The target was V-type ATP synthase subunit E from Murdochiella.

Target sequence: MAQVEQLIEQIRADAKRQENEIVDATKKQVQQEKEKALQQAHREAEDILAHAEREKPIIVDRIQAEDEREERNTRLCAKQELMEKVFALAEEKLLHLDAARRQDALNAYLAKHPLPEDAVLELPKESDLRTPVGMKVEKSDAFTCGFRVRRAGMRENYDYLEILQYMRHDLEQEVIRAMAEGEE

Starting minibinder sequence: MSLAEFFAALSSSDESSPPGQRSRDIVFGIAEAVYAFLLSFLGGEDSPERARRFRRRLRRIFSR

Computed backbone of the complex, before any changes:
């Protein structure tokens, strides 16, 4: 009776020990898989951050290059707007020259360029210019300011607006050069 | 005065402000120089002297 009861207790103790070993091994395996998953998640997070740090200077450089190009375009547009305003004002002044200045311009031209007998001075229809006695004069609707000279096989145009347009590029270059020198 | 400052002043809706007035004074000064250049051309002044006076007027405008 005592010998059988001891054998039964030994079988139960062995079964309990085996159960405890299986449970402990399972707990250890679960803990190791948890640690491995956390380490993997940390490595993935580090890889994401490392990738972002490598991409950051590339994106910054692209934005800076785009900003520099836009700034150059803005400066070019500013120069063009300045020139349009300057030449619009110069044209307005030429259209509204006072009578004394219009007369002085014609007189200075004729003093330097004596015209042959066959030359014709063309004036705008509403011109108030005084001309030398004996000079051939024709009124024209073709232009509004300045004067034109016609002679055999040749015509010279002193329409102030056309002269301004002809010279505009060269005058613009001088203005740009002077502006750059003033910024030193 | 930088181009950026000049453009900002020129585009300003406040024409009575000091930057706006200065911008307009510069524009008018350049326009006067261009106008004087054309009058000298019509009067037959020598090309080198005409160019020197034009450059001198421009320098005065931008040195203010």
């Amino acid at each position: 009776m005592a010998q059988v009861e001891q054998l039964i207790e030994q079988i139960r103790a062995d079964a309990k020990r085996q159960e405890n070993e299986i449970v402990d091994a399972t707990k250890k395996q679960v803990q190791q898989e948890k640690e491995k998953a956390l380490q993997q998640a940390h490595r993935e997070a580090e890889d994401i951050l490392a990738h972002a740090e490598r991409e950051k200077p590339i994106i910054v450089d692209r934005i800076q290059a785009e900003d520099e190009r836009e700034e150059r375009n803005t400066r070019l547009c500013a120069k063009q707007e300045l020139m349009e305003k300057v030449f619009a004002l110069a044209e307005e002044k030429l259209l509204h020259l006072d009578a004394a200045r219009r007369q002085d311009a014609l007189n200075a031209y004729l003093a330097k360029h004596p015209l042959p007998e066959d030359a014709v001075l063309e004036l705008p229809k509403e011109s108030d210019l005084r001309t030398p006695v004996g000079m051939k004069v024709e009124k024209s609707d073709a232009f509004t300011c300045g004067f034109r000279v016609r002679r055999a096989g040749m015509r010279e145009n002193y329409d102030y607006l056309e002269i301004l347009q002809y010279m505009r590029h060269d005058l613009e270059q001088e203005v740009i050069r002077a502006m750059a020198e003033g910024e030193e | 005065m930088s181009l950026a400052e000049f453009f900002a002043a020129l585009s300003s809706s406040d024409e009575s402000s000091p930057p706006g007035q200065r911008s307009r004074d510069i524009v008018f000064g350049i326009a006067e120089a261009v106008y004087a250049f054309l009058l000298s051309f019509l009067g037959g002044e020598d090309s080198p002297e005409r160019a020197r006076r034009f450059r001198r007027r421009l320098r005065r405008i931008f040195s203010r």

All structures and binding effects described here were predicted by computation, and none was measured.

## Variant 1: F28P

F28P, in the binder's second helix, was predicted to be neutral. Phe28 had rested against target Leu89, which the proline only grazed, while binder Phe62 picked up a contact with target Val175. Since proline both removes the aromatic ring and tends to disturb helices, the result suggested that this position contributed little. The starting design remained the parent sequence.

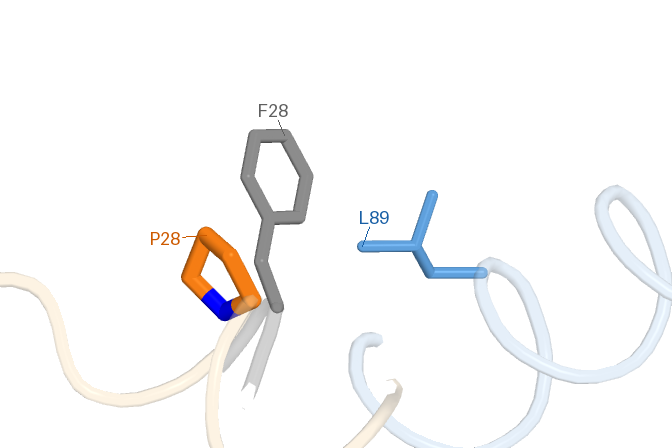
F28P beside target Leu89, with the old side chain in gray, the new one in orange and the target residue in blue. Here and below, any dashes link polar atoms that lie close in one sampled model; the discussion ignores those that don't recur across predictions.

## Variant 2: L3E+F41Y

L3E+F41Y ranked better and became the parent sequence. In the binder's first helix, Leu3 had lain against target Lys79 and Met179. Glu3 instead formed a salt bridge with that lysine, although it also sat near the like-charged target Glu183. In the second helix, Tyr41 kept the phenylalanine's contacts with target Ile163 and Met167. The new charge pair was a plausible source of the gain, but neither mutation was tested alone.

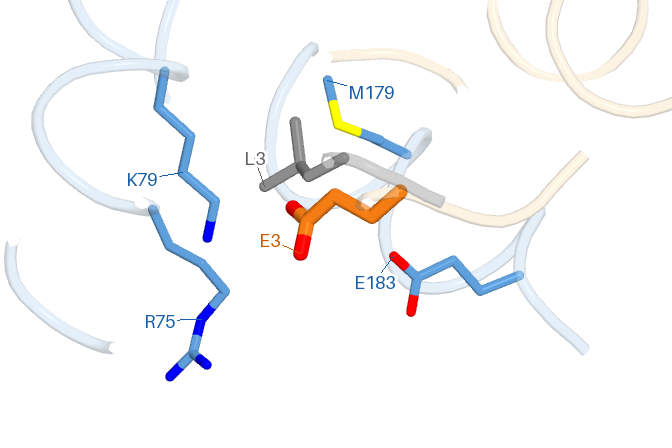
L3E with target Arg75, Lys79, Met179 and Glu183.

## Variant 3: F37Y+L58N

Predicted binding was far weaker with F37Y+L58N, and the pair was discarded. In the parent sequence, Phe37 of the second helix met target Met167 and Leu171, and Leu58 of the third met target Glu174, Val175 and Ala178. The variant could not be placed reliably, so its contacts were unknown. Both mutations added polar groups to largely nonpolar contacts, and either could have been responsible.

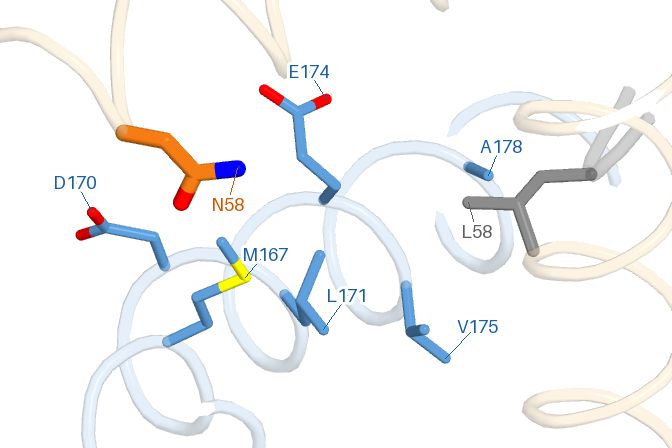
L58N, with the variant overlaid on the parent's pose, near target Met167, Leu171, Glu174, Val175 and Ala178.

## Variant 4: L58N

L58N alone ranked far worse than the parent sequence and was not kept. Again no dependable binding arrangement emerged. Asparagine is close to leucine in size, but its amide needs hydrogen-bond partners that the side chains of target Val175 and Ala178 cannot supply, which probably made it costly to bury. This mutation was sufficient to reproduce the preceding loss, leaving the effect of F37Y unresolved.

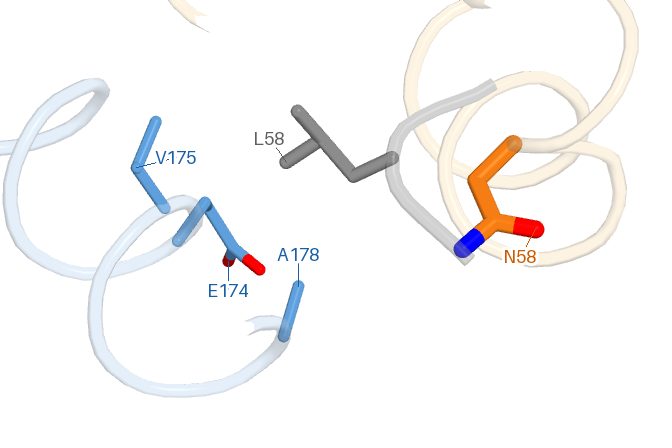
L58N superimposed on the parent's pose, with target Glu174, Val175 and Ala178.

## Variant 5: D46S

D46S left the ranking essentially unchanged. Asp46, in the loop between the binder's second and third helices, had only brushed target Lys112, and Ser46 made no persistent contact with the target. Despite the nearby positive charge, the carboxylate appeared dispensable. The parent sequence was retained.

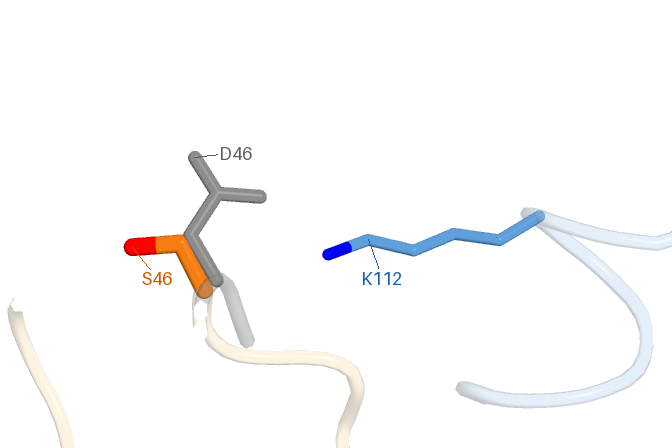
The loop mutation D46S and target Lys112.

## Variant 6: L58W

L58W was predicted to be strongly deleterious and was rejected. The leucine had fitted against target Glu174, Val175 and Ala178, whereas the tryptophan variant yielded no trustworthy complex. The indole was probably too bulky for the space against this target helix. Taken with L58N, this suggested that binder position 58 needed both nonpolar character and moderate size.

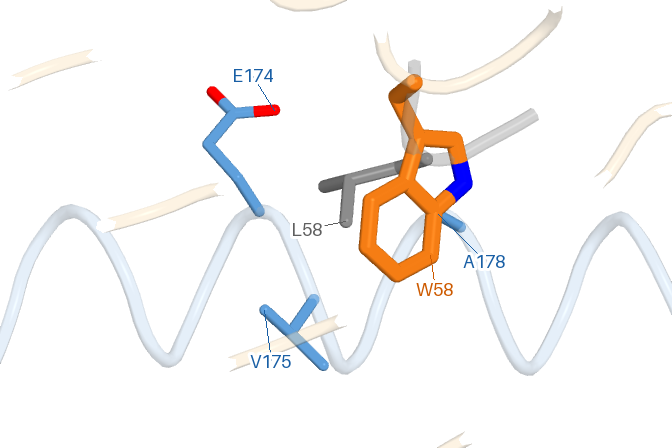
L58W laid onto the parent's pose beside target Glu174, Val175 and Ala178.

## Variant 7: F37W+D46I

F37W+D46I was far inferior by the score, so the parent sequence stood. No reliable placement was found from which to read new contacts. Binder Phe37 had been seated against target Met167 and Leu171, while Asp46 was peripheral and had already tolerated serine. Crowding by the larger ring at position 37 was therefore the likelier cause, although an effect of the branched isoleucine on the loop could not be excluded.

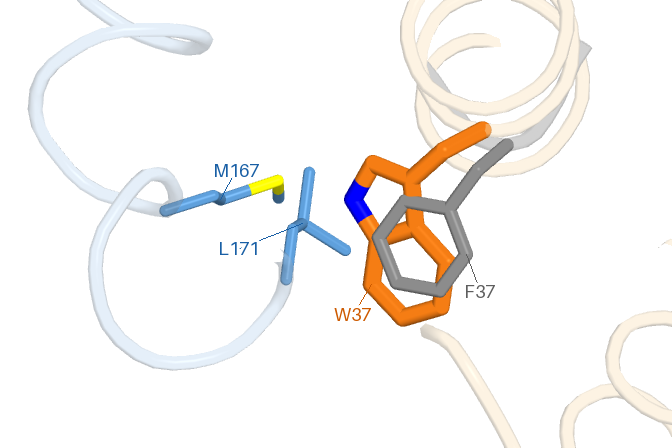
F37W, with the variant overlaid on the parent's pose, next to target Met167 and Leu171.

## Variant 8: F7I+Y35W

F7I+Y35W ranked level with the parent sequence and was not adopted. In the first helix, Phe7 had reached target Ala78, Lys79, Leu82 and Met179, of which Ile7 kept only Ala78. In the second, Trp35 still lay against target Leu94, Leu97 and Arg101, but lacked the tyrosine's contact with Lys93 and its hydrogen bond to Arg101.

Elsewhere, binder Val34 lost target Phe87, and the backbone of binder Gly44 lost its hydrogen bond to target Lys112. Binder Phe6 gained target Met179, perhaps compensating in part, but the contacts did not fully explain why the losses cost so little.

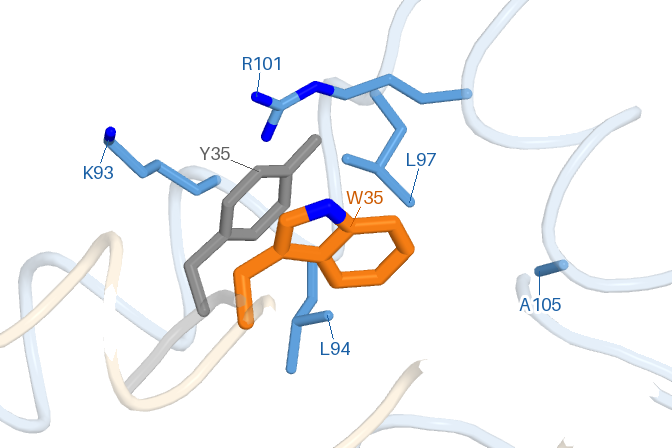
Y35W among target Lys93, Leu94, Leu97, Arg101 and Ala105.

## Variant 9: S11R+G43L

With S11R+G43L, predicted binding was stronger, and both mutations entered the parent sequence. Ser11 in the first helix had scarcely reached target Glu81, whereas the longer, positively charged Arg11 formed a salt bridge with it. At the end of the second helix, Gly43 had only skimmed target Ala108, and Leu43 now lay against target Asp104 and Ala105. Binder Val27 lost its contact with target Val86. Each mutation extended a small residue toward the target, and either or both could have supplied the gain.

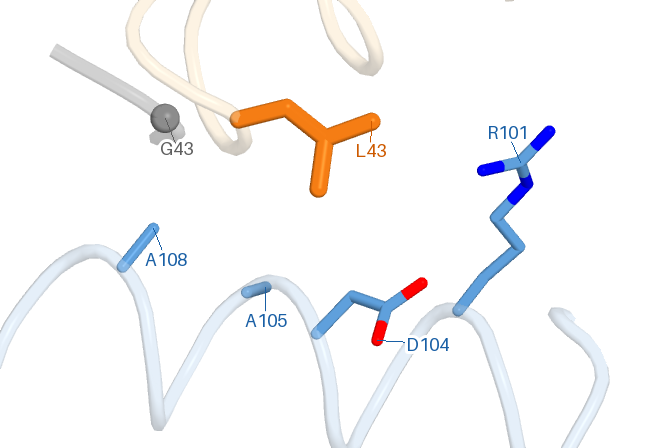
G43L with target Arg101, Asp104, Ala105 and Ala108.

## Variant 10: E3F+Y35V

The predicted effect of E3F+Y35V was neutral, and the parent sequence was unchanged. In the model of this parent, Glu3 sat near the like-charged target Glu183 without its earlier salt bridge. Phe3 instead lay against target Arg75, Ala78, Lys79 and Met179. The shorter Val35 kept target Lys93 and Leu94 but exchanged Leu97 for Ala90.

Contacts also shifted along the second helix, where binder Leu39 and Leu43 lost target Arg101 and Asp104, respectively. Both mutations may have been tolerated, or a gain from one may have masked a loss from the other.

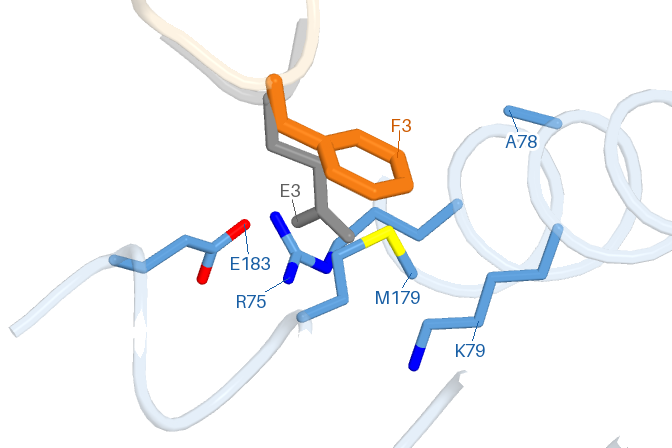
E3F surrounded by target Arg75, Ala78, Lys79, Met179 and Glu183.

## Variant 11: F54K

F54K made predicted binding much weaker and was dropped. Phe54, in the binder's third helix, had covered target Leu171 and Glu174, and the lysine variant had no well-defined position on the target. Although lysine could in principle pair with that glutamate, the result suggested that the ring's broad nonpolar surface mattered more than a complementary charge.

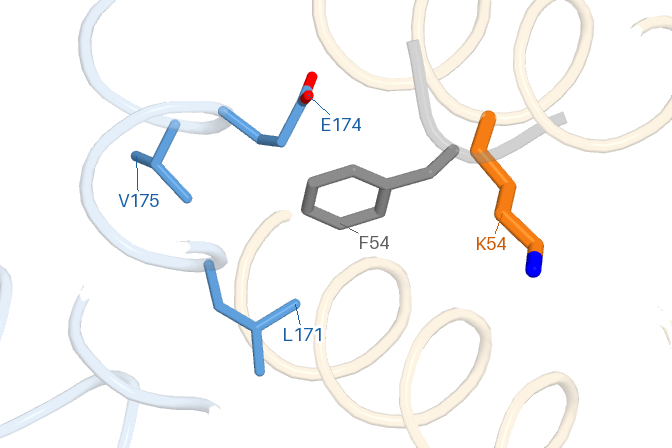
F54K near target Leu171, Glu174 and Val175.

## Variant 12: F28L

F28L was about equal to the parent sequence by the score and was not carried forward. Like the earlier proline, Leu28 made only glancing contact with target Leu89, against which the phenylalanine had rested. Two quite different replacements had thus loosened this contact without a clear penalty, supporting the inference that the ring was dispensable.

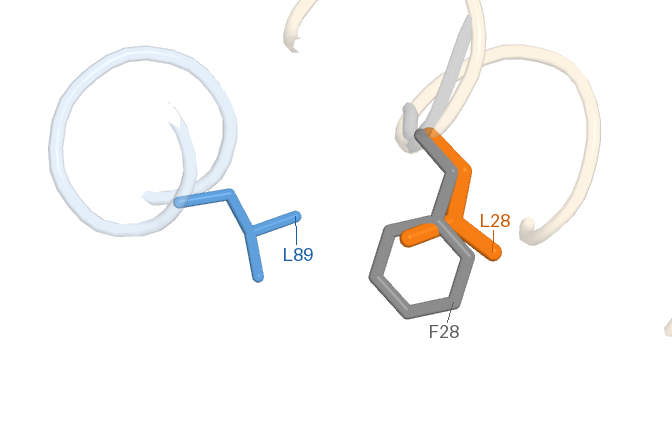
F28L alongside target Leu89.

## Variant 13: F37M

F37M produced no appreciable change in predicted binding, and the parent sequence kept Phe37. Methionine preserved the contacts with target Met167 and Leu171, although binder Tyr41 no longer reached the former. A flexible nonpolar chain could apparently stand in for the ring. This was consistent with a site that disfavored added bulk or polarity, but tyrosine and tryptophan had been tried only alongside other mutations.

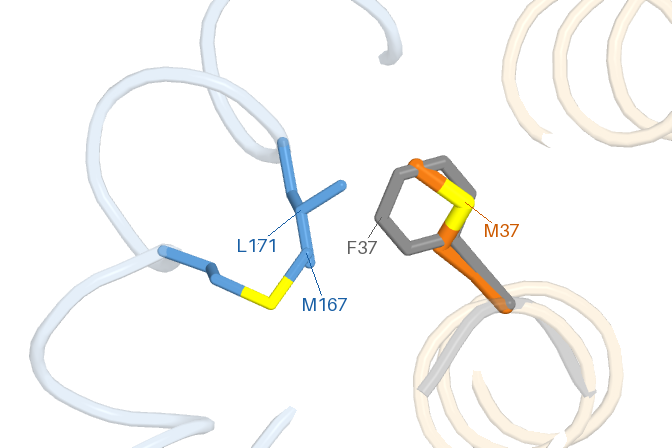
F37M with target Met167 and Leu171.

## Variant 14: L10F

L10F was superior by the score and was incorporated into the parent sequence. In the first helix, Leu10 had contacted target Leu82 and Lys85, whereas Phe10 lay against target Glu81 and Leu82. Binder Glu3 and Phe6 both gained contact with target Met179. As the only mutation, L10F accounted for the improvement, possibly because the larger ring covered the target helix better and adjusted the seating of neighboring binder residues.

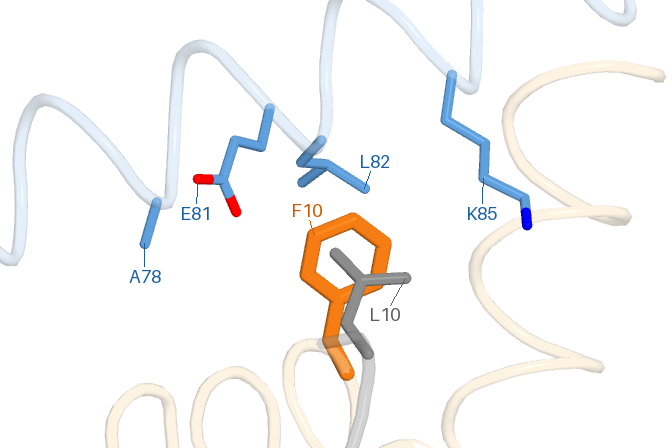
L10F beside target Ala78, Glu81, Leu82 and Lys85.

## Variant 15: A4D+Y35F

A4D+Y35F ranked worse and was set aside. Ala4 in the first helix had hardly met target Glu183, while Asp4 formed a salt bridge with target Arg75. Phe35 retained the tyrosine's contacts with target Lys93, Leu94 and Leu97. Binder Phe10 gained target Lys85, but binder Phe6 and Leu38 lost target Met179 and Met167, respectively. These nonpolar losses may have outweighed the new salt bridge, though the contacts did not reveal which mutation was responsible.

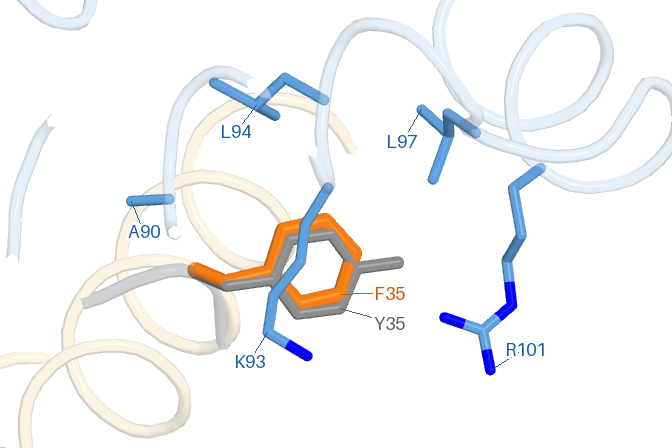
Y35F among target Ala90, Lys93, Leu94, Leu97 and Arg101.

## Variant 16: S2T

S2T was predicted to be neutral, leaving the parent sequence in place. Near the binder's N terminus, serine and threonine alike made only marginal contact with target Glu183, so the extra methyl group seemed to add nothing. Binder Arg55 no longer lay close to the like-charged target Arg177, with no evident benefit.

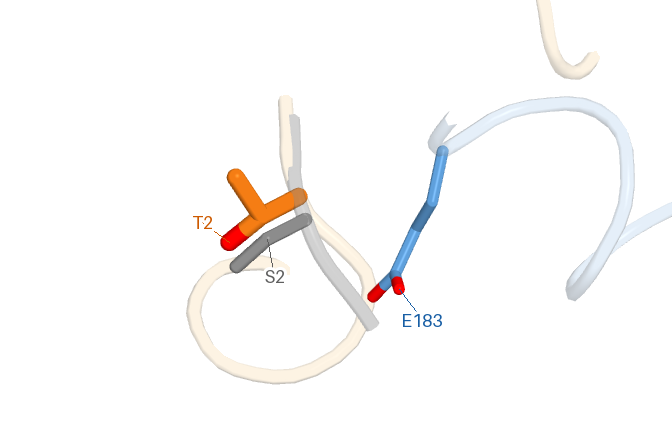
S2T next to target Glu183.

## Variant 17: F7L

F7L ranked about the same as the parent sequence and was not retained. Leu7 maintained contact with target Ala78, Lys79 and Met179 but fell short of Leu82. Target Lys85 was now met by binder Phe10 instead of Val27, and binder Leu39 lost target Leu97. Together with the variant carrying F7I, this suggested that an aliphatic side chain sufficed at position 7.

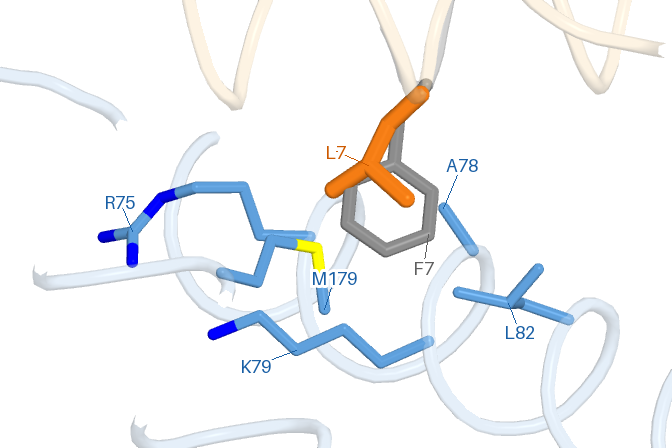
F7L with target Arg75, Ala78, Lys79, Leu82 and Met179.

## Variant 18: F62L

Predicted binding was little altered by F62L, and the parent sequence was kept. Near the end of the third helix, Phe62 had spanned target Val175, Ala178 and Met179, and Leu62 held the latter two. Binder Glu3 lost target Met179, and binder Arg55 was no longer close to target Arg177. The smaller side chain apparently covered enough of this nonpolar patch.

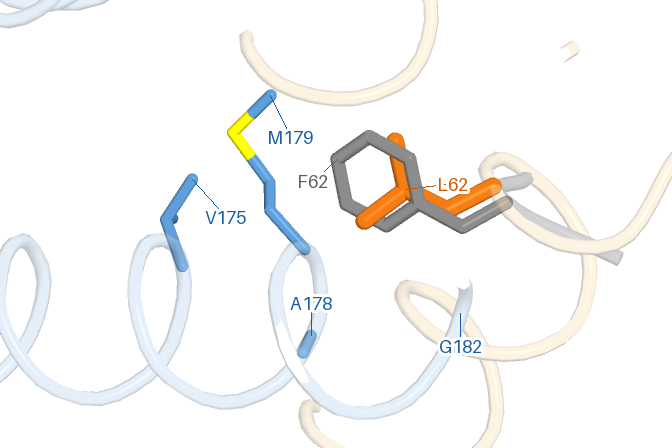
F62L near target Val175, Ala178, Met179 and Gly182.

## Final design

The best design carried L3E+L10F+S11R+F41Y+G43L. It ranked far better than the starting design, and its interface was predicted with confidence.

Final sequence: MSEAEFFAAFRSSDESSPPGQRSRDIVFGIAEAVYAFLLSYLLGEDSPERARRFRRRLRRIFSR

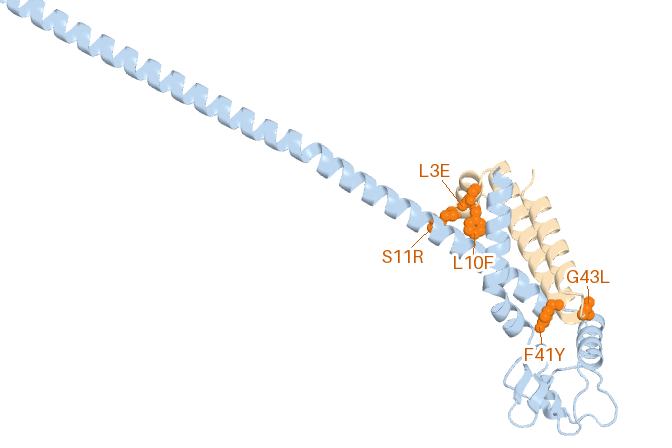
The whole final complex, with the target in pale blue, the binder in pale orange and the side chains that differ from the start as orange spheres.

## What the predictions favor

The predictions favored a broad nonpolar face built from all three binder helices, with the clearest requirements opposite the target stretch from Met167 to Ala178. There, binder position 58 was best served by a medium-sized nonpolar leucine, position 54 by phenylalanine, and position 37 by phenylalanine or methionine. Binder Ile30, Ala31, Val34, Leu38, Leu39 and Leu42 continued this face in the model but were never varied.

In the first helix, phenylalanine was preferred to leucine at position 10, against target Glu81 and Leu82. Toward the ends of the interface, the favored design paired binder Glu3 with target Lys79 and binder Arg11 with target Glu81, and placed binder Leu43 against target Asp104. These residues and binder Tyr41 arrived in pairs, so their individual value remained uncertain. Binder positions 7, 28 and 62 accepted leucine in place of phenylalanine, and modest changes at positions 2 and 46 made little difference.

The predictions argued against a polar or oversized side chain at binder position 58, against lysine at 54 and, less certainly, against tryptophan at 37. The A4D+Y35F pair was also disfavored despite its added salt bridge. Overall, they favored keeping the fitted nonpolar contacts intact while adding reach and complementary charge around them.